Student: The target is an EthD domain-containing protein from Nocardia: MHLIVFSSPRAGMDEEYNTWYTEVHIPDMLEIPGVKSCTRLRAQPVGGQPPEFAYQADYDIDGDAGAVLKEIKDRSTDGRIRLSPSIDPAAMKVTVWESL

The starting antibody Fv is: VH: EVQLVQSGAEVKKPGASVKVSCKASGYTFTSYEIHWVRQAPGQGLEWIGGINPYSGVTVYRRKFQGRVTMTADTSTSTVYMELSSLRSEDTAVYYCARRESSGYFDVWGQGTLVTVSS VL: DVQVTQSPSSLSASVGDRVTITCRSSQSVNSIYGGNFLSWYLHKPGKAPQLLIYEASKRASGVPDRFSGSGSGTDFTLTISSLQPEDFATYYCMQAFERPGTFGQGTKVEIK

Here is the predicted structure of the unmutated complex.
């Protein structure tokens, strides 16, 4: 299973966002049972079309993606997932994928 | 005081283009997206698109894709929206608005009436 | 696209009445990190829209206490506890959880 999160940070906060994501967020996410790894990607234009989101995080999930989503919400609420002021939570798209 | 001040009313013929300006003051221009919303007569509010003035990256509602272009000039703290191939149904009041990180519009321009008539 | 539907489309009320307006989203507007990304706006003829409520329940600066927002997920309510003469306007909800942002069709509040 893959949890793929597309995102764009607050305007002008890319450096802070990417540093937080790599050094703080991914370690916190990896503490969630079933989250095995994360690959981060930066969007590139295709055929002159600007990308909808600037970044993508691809989480490799072992088990139930719904349970992982619940843990993300619970841990964000209680501080086990440490959030950055660079986040724009209204500029995100969360998708779930199964391997073929 | 945070303000968004828009250019004046425009009257256009079908097939023309219009370029509306939105000048920001009272805050760090590159730290907030500027979005555009319109209201046609007798209609509700309709989101058009937005621009990140730091990166220049834009997002447009699908129905406007190919007809709308948004740009930012950081030296004047001004965003522009250009709408091409105008039709009578593009007659509306056009607003610019500052977007906060939770996606709400906290500061609005005064509006610009664009009239498209034959 | 996420659809948002307001109810009612219009209403008439007297000064002092409690008014409720509902907004229903076709999809949950709850973030992966928590929180609900739905906002409410007031719009009067000849004026710019004015933010009233953000994140479903938070009042914007300078908005009177008679305005409150509630709800989560897909179902949201704006309440005006005691309608005032200056509250006649059209009210819009907006989801900003998923691009493109989507406004409800509006609710016109008329004062008798």
């Amino acid at each position: 299973m893959h949890l793929i999160v597309f995102s764009s940070p607050r305007a002008g906060m890319d450096e802070e966002y990417n540093t937080w994501y790599t050094e703080v967020h991914i370690p916190d996410m990896l503490e969630i049972p079933g989250v095995k790894s994360c690959t981060r990607l930066r969007a590139q234009p295709v055929g002159g079309q600007p990308p909808e989101f600037a970044y993508q995080a691809d989480y490799d999930i072992d088990g139930d993606a719904g349970a992982v989503l619940k843990e993300i919400k619970d841990r964000s609420t209680d501080g086990r997932i440490r959030l950055s002021p660079s986040i724009d939570p209204a500029a995100m798209k969360v998708t779930v994928w199964e391997s073929l | 005081e945070v303000q968004l001040v828009q250019s004046g009313a425009e009257v256009k013929k079908p097939g023309a283009s219009v370029k509306v300006s939105c000048k920001a003051s009272g805050y760090t221009f590159t730290s907030y997206e500027i979005h555009w919303v319109r209201q046609a007569p007798g209609q509700g509010l309709e989101w058009i698109g937005g621009i990140n003035p730091y990166s220049g990256v834009t997002v447009y509602r699908r129905k406007f894709q190919g007809r709308v272009t948004m740009t930012a000039d950081t030296s004047t703290s001004t965003v522009y929206m250009e709408l091409s191939s105008l039709r009578s149904e593009d007659t509306a009041v056009y607003y610019c608005a500052r977007r906060e990180s939770s996606g709400y519009f906290d500061v609005w321009g005064q509006g610009t009436l664009v009239t498209v008539s034959s | 696209d996420v659809q948002v539907t307001q109810s009612p489309s219009s209403l008439s009320a007297s000064v002092g009445d409690r008014v409720t307006i509902t907004c229903r989203s076709s999809q949950s507007v709850n973030s992966i990190y928590g929180g609900n990304f739905l906002s409410w706006y007031l719009h009067k003829p000849g004026k710019a829209p004015q933010l009233l409520i953000y994140e479903a329940s938070k009042r914007a600066s300078g908005v009177p206490d008679r305005f409150s927002g509630s709800g989560s997920g897909t179902d949201f309510t704006l309440t005006i506890s005691s309608l005032q003469p200056e509250d006649f306007a059209t009210y819009y909800c907006m989801q900003a959880f998923e691009r493109p942002g989507t406004f409800g069709q509006g609710t016109k509040v008329e004062i008798k």

Tutor: Every structure and effect on binding described here comes from computation, not experiment.

Student: Numbering each chain sequentially, does heavy p.Arg99Glu compromise recognition of the target?

Tutor: Yes, predicted recognition is severely compromised. In CDR-H3, heavy Arg99 forms a salt bridge with target Asp88. With glutamate there, the antibody cannot be placed on the target with confidence. Reversing the charge probably turns attraction into repulsion, and the arginine stays.

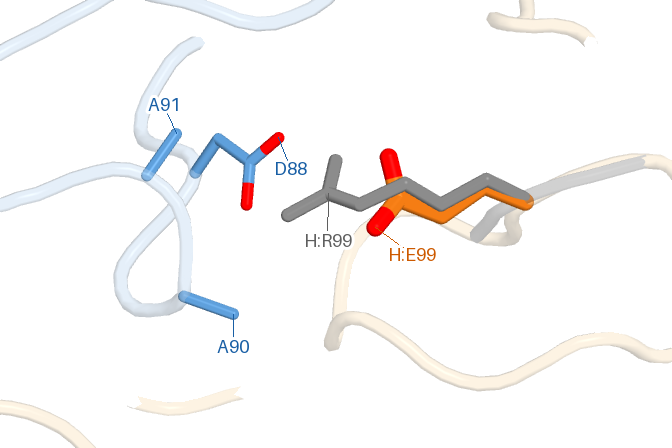
Heavy p.Arg99Glu is laid onto the earlier design's pose, with the old side chain gray, the new one orange, and target Asp88, Ala90 and Ala91 blue. The close-ups each come from a single predicted structure, whose polar contacts are dashed; the description keeps to bonds found in a majority of the models.

Student: Does light p.Arg99Trp cost us anything in binding?

Tutor: No cost; predicted binding holds. This CDR-L3 arginine only grazes target Glu52 and Ala91, and tryptophan finds no lasting partner, so there seems little to lose. Light Phe37 picks up contact with target Ala90, but without an overall gain the mutation is left out.

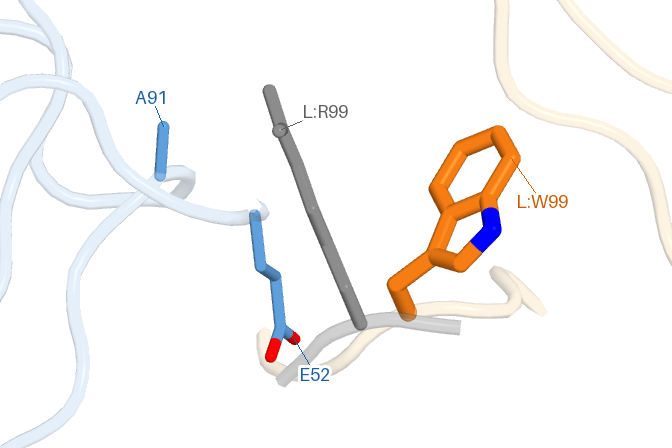
Light p.Arg99Trp is shown with target Glu52 and Ala91.

Student: What would you expect if light p.Glu98Ala were applied to the binder?

Tutor: Expect roughly unchanged binding. Neither glutamate nor alanine at this CDR-L3 position keeps in contact with the target, which suggests the charge contributes little in this setting. The starting sequence remains the best design so far.

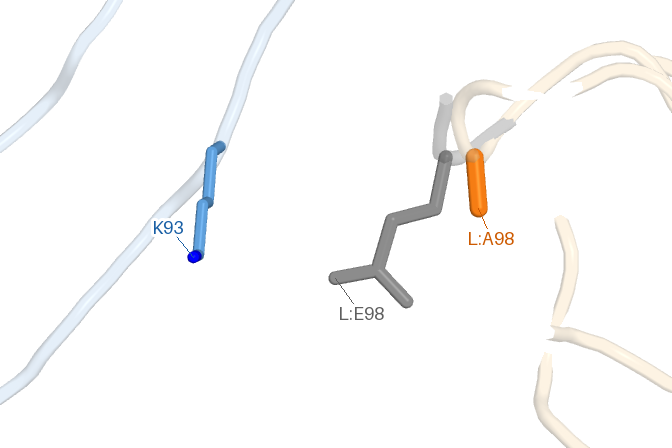
Light p.Glu98Ala is shown with target Lys93.

Student: Does heavy p.Gly103Gln compromise recognition?

Tutor: Yes, modelled recognition is far worse. This CDR-H3 glycine brushes target Ala90, and the glutamine variant has no reliable bound arrangement. So slight a contact hardly explains the loss. Perhaps the loop has no room for a side chain, or needs a backbone shape that glycine adopts easily. Glycine stays.

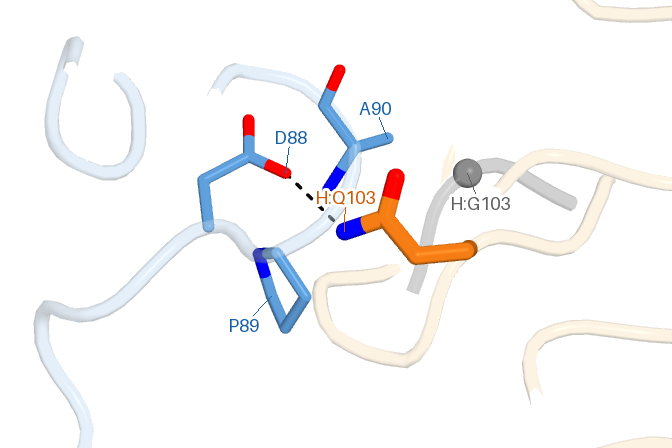
Heavy p.Gly103Gln is shown with target Asp88, Pro89 and Ala90.

Student: Does light p.Tyr33Lys cost us any binding?

Tutor: Yes, a large loss is predicted. Light Tyr33, in CDR-L1, hydrogen-bonds to target His25 and nestles against that residue and target Ile72, Ser76, Leu83, Ile87 and Met92. With lysine, no convincing complex emerges. A flexible, charged side chain is probably a poor substitute for an aromatic ring in this largely hydrophobic pocket, so tyrosine is kept.

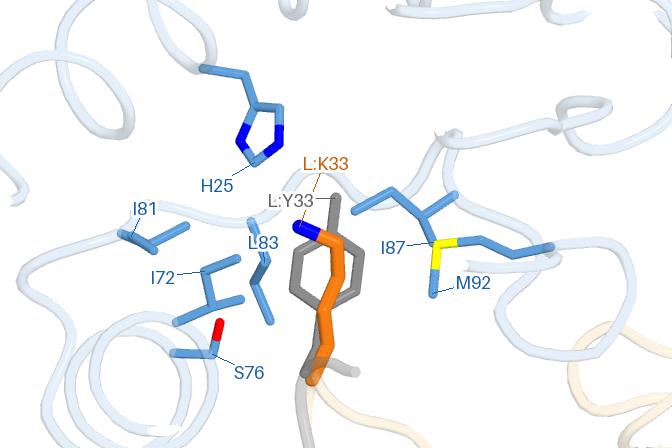
Light p.Tyr33Lys is shown with target residues including His25, Ile72, Leu83, Ile87 and Met92.

Student: What would you expect from light p.Tyr33Gln at the same position?

Tutor: Expect much weaker binding. Glutamine only skims target Ser76 and Leu83, losing the hydrogen bond to target His25 and the broad packing. Since a neutral replacement also fares badly, lysine's charge is unlikely to be the whole explanation. The pocket appears to need tyrosine's bulk, its hydroxyl or both, and tyrosine again stays.

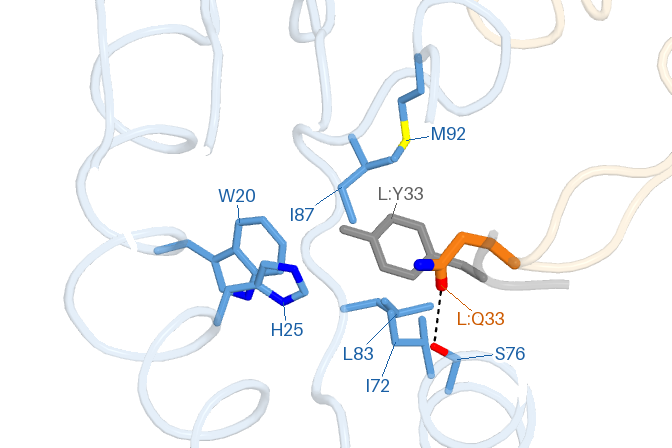
Light p.Tyr33Gln is shown with target residues including Trp20, His25, Ser76 and Leu83.

Student: Does light p.Gly34Asn compromise recognition of the target?

Tutor: Yes, predicted recognition is compromised. The CDR-L1 glycine lightly touches target Lys73, whereas asparagine hydrogen-bonds to target Thr77, and light Phe37 gains contact with target Ala90. These additions don't explain the decline, though replacing glycine might strain the loop beside light Tyr33. The mutation is dropped.

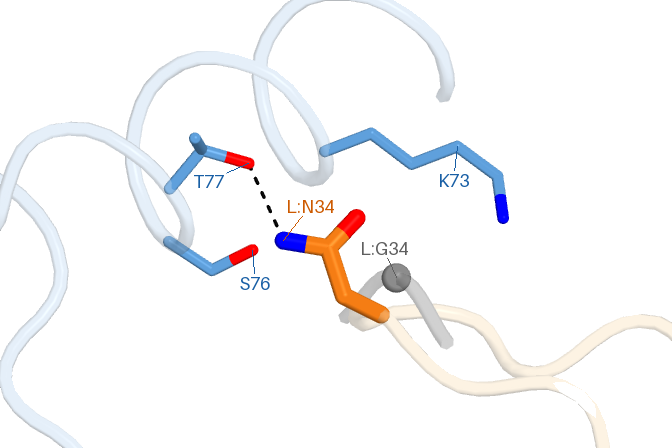
Light p.Gly34Asn is shown with target Lys73, Ser76 and Thr77.

Student: Does light p.Pro100Arg cost us anything in binding?

Tutor: No, it gains a great deal of predicted binding. The CDR-L3 proline has no stable contact, while arginine reaches target Glu52 and forms a salt bridge. Elsewhere, heavy Ser102 gains a backbone hydrogen bond to target Asp88, light Ser31 meets target Pro89, and light Phe37 meets target Ala90. The charge pairing probably helps, and removing proline may also let the loop settle differently. This becomes the best design so far.

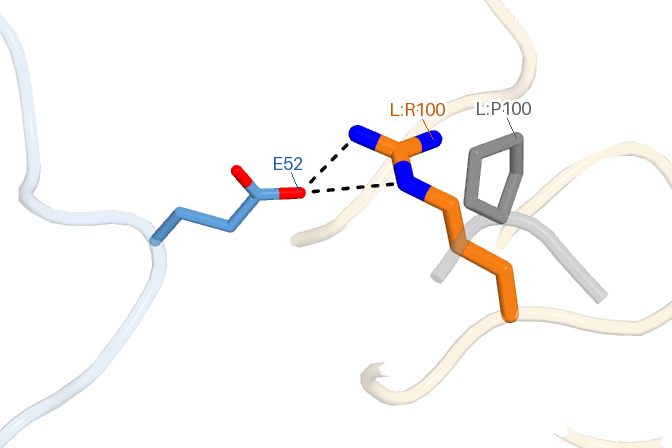
Light p.Pro100Arg is shown with target Glu52.

Student: With that arginine in place, what would you expect from light p.Phe37Tyr?

Tutor: Expect about the same binding. Either ring at this CDR-L1 position rests against target Pro89 and Ala90, and the added hydroxyl shows no new partner. Contact with target Phe53 passes from light Arg99 to light Glu98. The mutation is not carried forward.

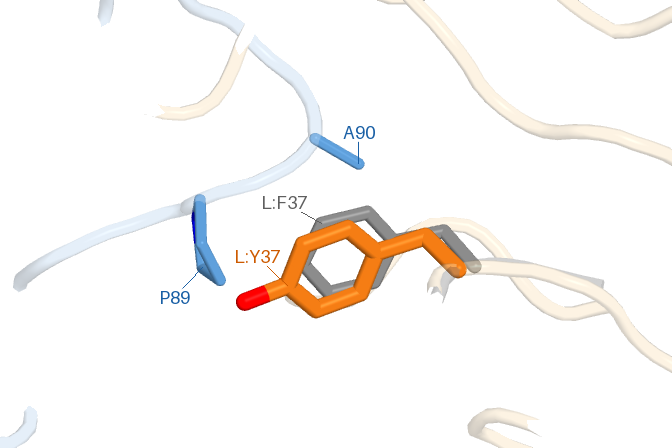
Light p.Phe37Tyr is shown with target Pro89 and Ala90.

Student: Does light p.Ser31Arg compromise recognition?

Tutor: No, computed recognition is essentially unaffected. The CDR-L1 serine lies against target Pro89, while arginine makes no persistent contact. That small piece of packing therefore seems dispensable, but arginine offers no advantage and serine remains.

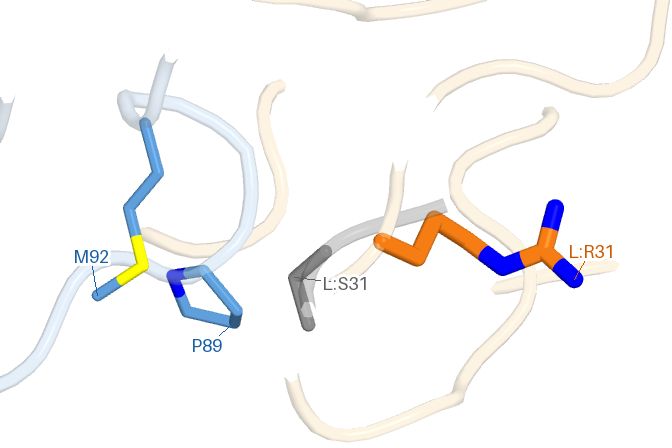
Light p.Ser31Arg is shown with target Pro89 and Met92.

Student: Is there any cost in binding from light p.Phe37Leu?

Tutor: No, predicted binding improves. Leucine covers target Pro89 and Ala90, as phenylalanine does. Heavy Glu100 gains a salt bridge with target Arg10 and light Asn30 a hydrogen bond to target Lys73, while light Ser31 leaves target Pro89. Since both aromatic residues perform alike, the smaller hydrophobic side chain may let the surrounding loops fit better. This is now the best design so far.

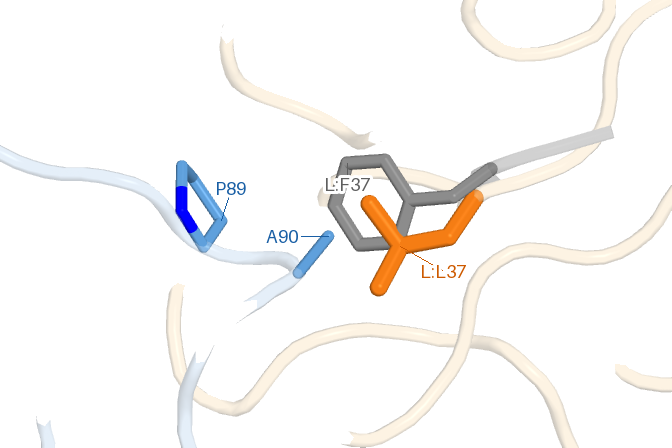
Light p.Phe37Leu is shown with target Pro89 and Ala90.

Student: What would you expect if light p.Ile32Tyr were added?

Tutor: Expect little change in binding. This CDR-L1 isoleucine sits on a hydrophobic patch formed by target Leu69, Ile72, Met92 and Val94. Tyrosine keeps those contacts and also reaches target Val5. The patch evidently has room for a ring, though burying a hydroxyl may offset the extra packing. Isoleucine is retained.

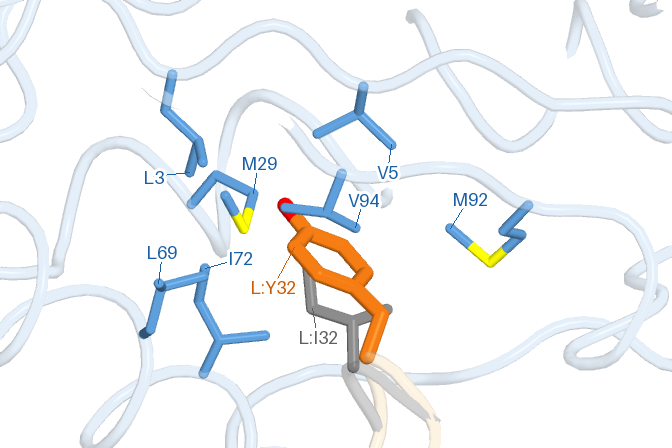
Light p.Ile32Tyr is shown with target residues including Val5, Leu69, Ile72, Met92 and Val94.

Student: Does heavy p.Ser31Met compromise recognition of the target?

Tutor: No, predicted recognition stays about level. In CDR-H1, serine makes only glancing contact with target Ala11, and the longer methionine leans on target Met13. That contact may be too peripheral to matter, and the mutation is set aside.

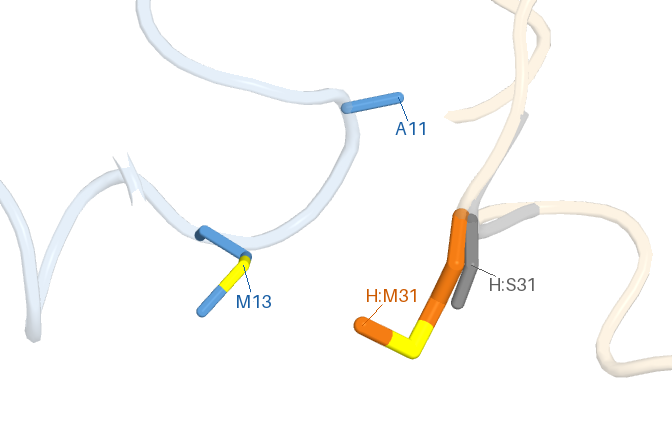
Heavy p.Ser31Met is shown with target Ala11 and Met13.

Student: Does heavy p.Ser102Gly cost us anything?

Tutor: No cost; modelled binding holds. In the best design so far, this CDR-H3 serine just brushes target Asp88, Pro89 and Ala90. Glycine makes a backbone hydrogen bond to target Asp88, while heavy Ser101 swaps its hydrogen bond to target Arg10 for one to the backbone of target Ile87. It looks like an even trade, and serine stays.

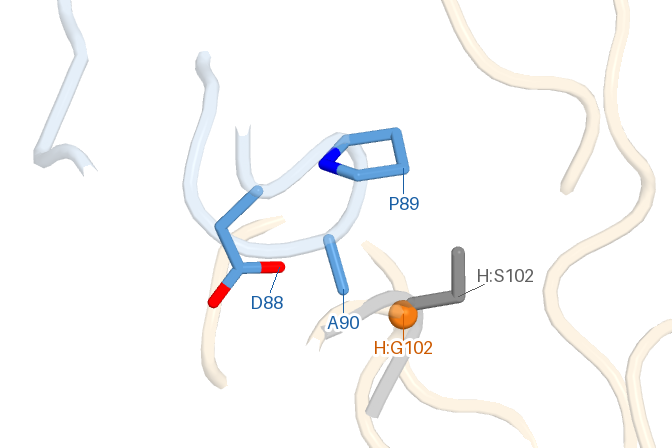
Heavy p.Ser102Gly is shown with target Asp88, Pro89 and Ala90.

Student: What would you expect from light p.Gly35Ile?

Tutor: Expect stronger binding, probably. Glycine at this CDR-L1 position has no consistent contact, whereas isoleucine presses against target Pro89. Proline's nonpolar ring suits a branched hydrocarbon side chain, and that packing plausibly outweighs the hydrogen bond lost between heavy Ser101 and target Arg10. The variant becomes the best design so far.

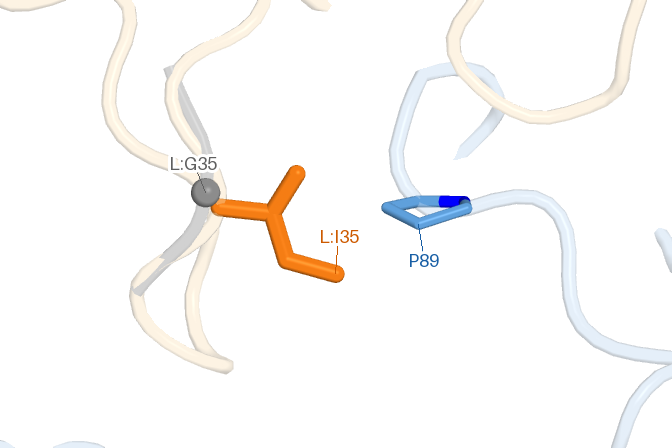
Light p.Gly35Ile is shown with target Pro89.

Student: Does heavy p.Ser101Arg compromise recognition?

Tutor: No, recognition is predicted to be much the same. The CDR-H3 serine rests on target Asp88. Arginine instead hydrogen-bonds to the backbone of target Pro85 and Ile87 and lies against that proline. Heavy Glu33 is no longer close to the like charge of target Asp88, but heavy Tyr54 loses contact with target Ala11. Gains and losses may cancel, and the mutation is not kept.

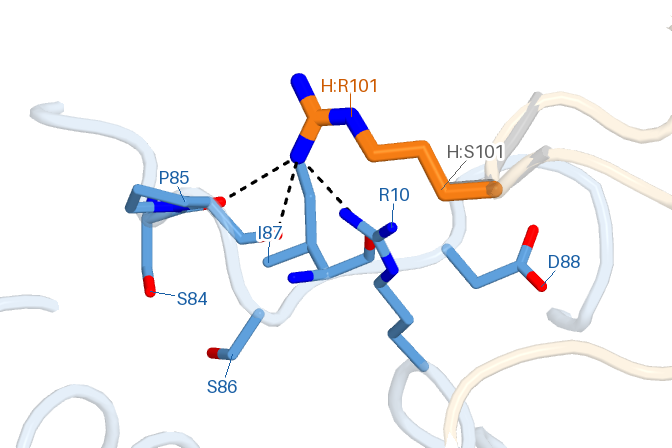
Heavy p.Ser101Arg is shown with target residues including Arg10, Pro85, Ile87 and Asp88.

Student: Does heavy p.Ser101Thr cost us any binding?

Tutor: No, computed binding holds. Threonine preserves serine's contact with target Asp88 and adds packing against target Arg10. With serine, threonine and arginine all faring alike, the position appears tolerant. Serine remains.

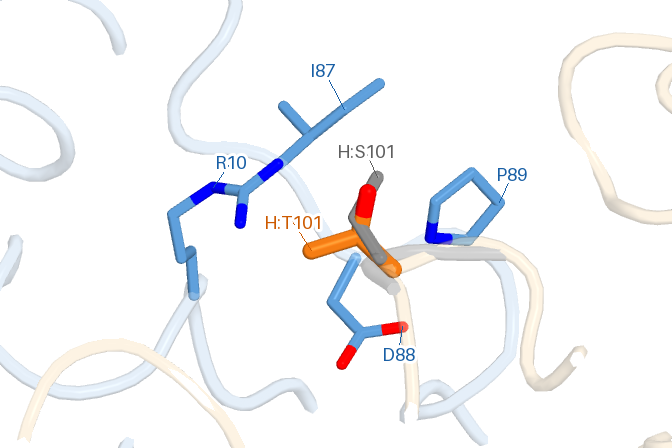
Heavy p.Ser101Thr is shown with target Arg10, Ile87, Asp88 and Pro89.

Student: Which design is best overall?

Tutor: The one combining light p.Pro100Arg, p.Phe37Leu and p.Gly35Ile. Its interface is modelled with confidence, and its predicted binding is far better than the starting design's.

Its sequence is: VH: EVQLVQSGAEVKKPGASVKVSCKASGYTFTSYEIHWVRQAPGQGLEWIGGINPYSGVTVYRRKFQGRVTMTADTSTSTVYMELSSLRSEDTAVYYCARRESSGYFDVWGQGTLVTVSS VL: DVQVTQSPSSLSASVGDRVTITCRSSQSVNSIYGINLLSWYLHKPGKAPQLLIYEASKRASGVPDRFSGSGSGTDFTLTISSLQPEDFATYYCMQAFERRGTFGQGTKVEIK

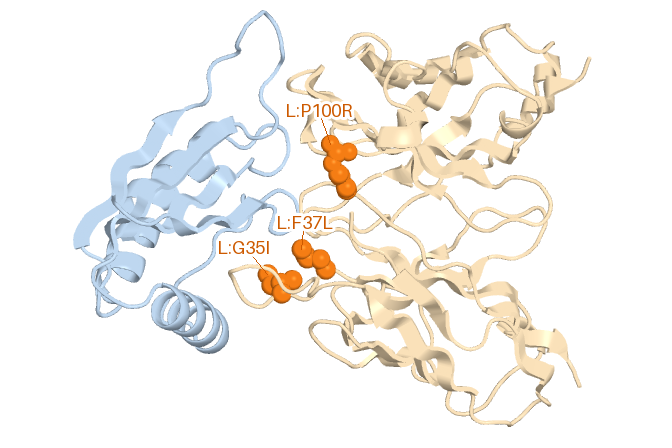
The whole final complex is shown with the target pale blue, the binder pale orange, and side chains that differ from the start as orange spheres.

Student: So what does this target want from a binder?

Tutor: The predictions favor hydrophobic packing from CDR-L1, supported by complementary charges. Light Tyr33 fills the pocket around target His25, and light Ile32 covers the neighboring nonpolar patch, where tyrosine does about as well. Aliphatic side chains suit target Pro89: isoleucine beats glycine at light position 35, and leucine beats the aromatic residues tried at light position 37.

For charge, they favor heavy Arg99 opposite target Asp88, and arginine at light position 100. The latter's salt bridge to target Glu52 appears when it is introduced but is not among the final contacts, so its benefit may partly lie in loop shape. In the final model, light Arg99 bonds to the backbone of target Glu52, and light Glu98 and Arg99 make backbone hydrogen bonds with target Ala90.

The predictions disfavor glutamate at heavy position 99, lysine or glutamine in place of light Tyr33, and the larger residues tried at heavy Gly103 and light Gly34. They give little reward for extra contacts from heavy positions 31 and 101, so a new contact is worth keeping only when the interface as a whole is predicted to improve.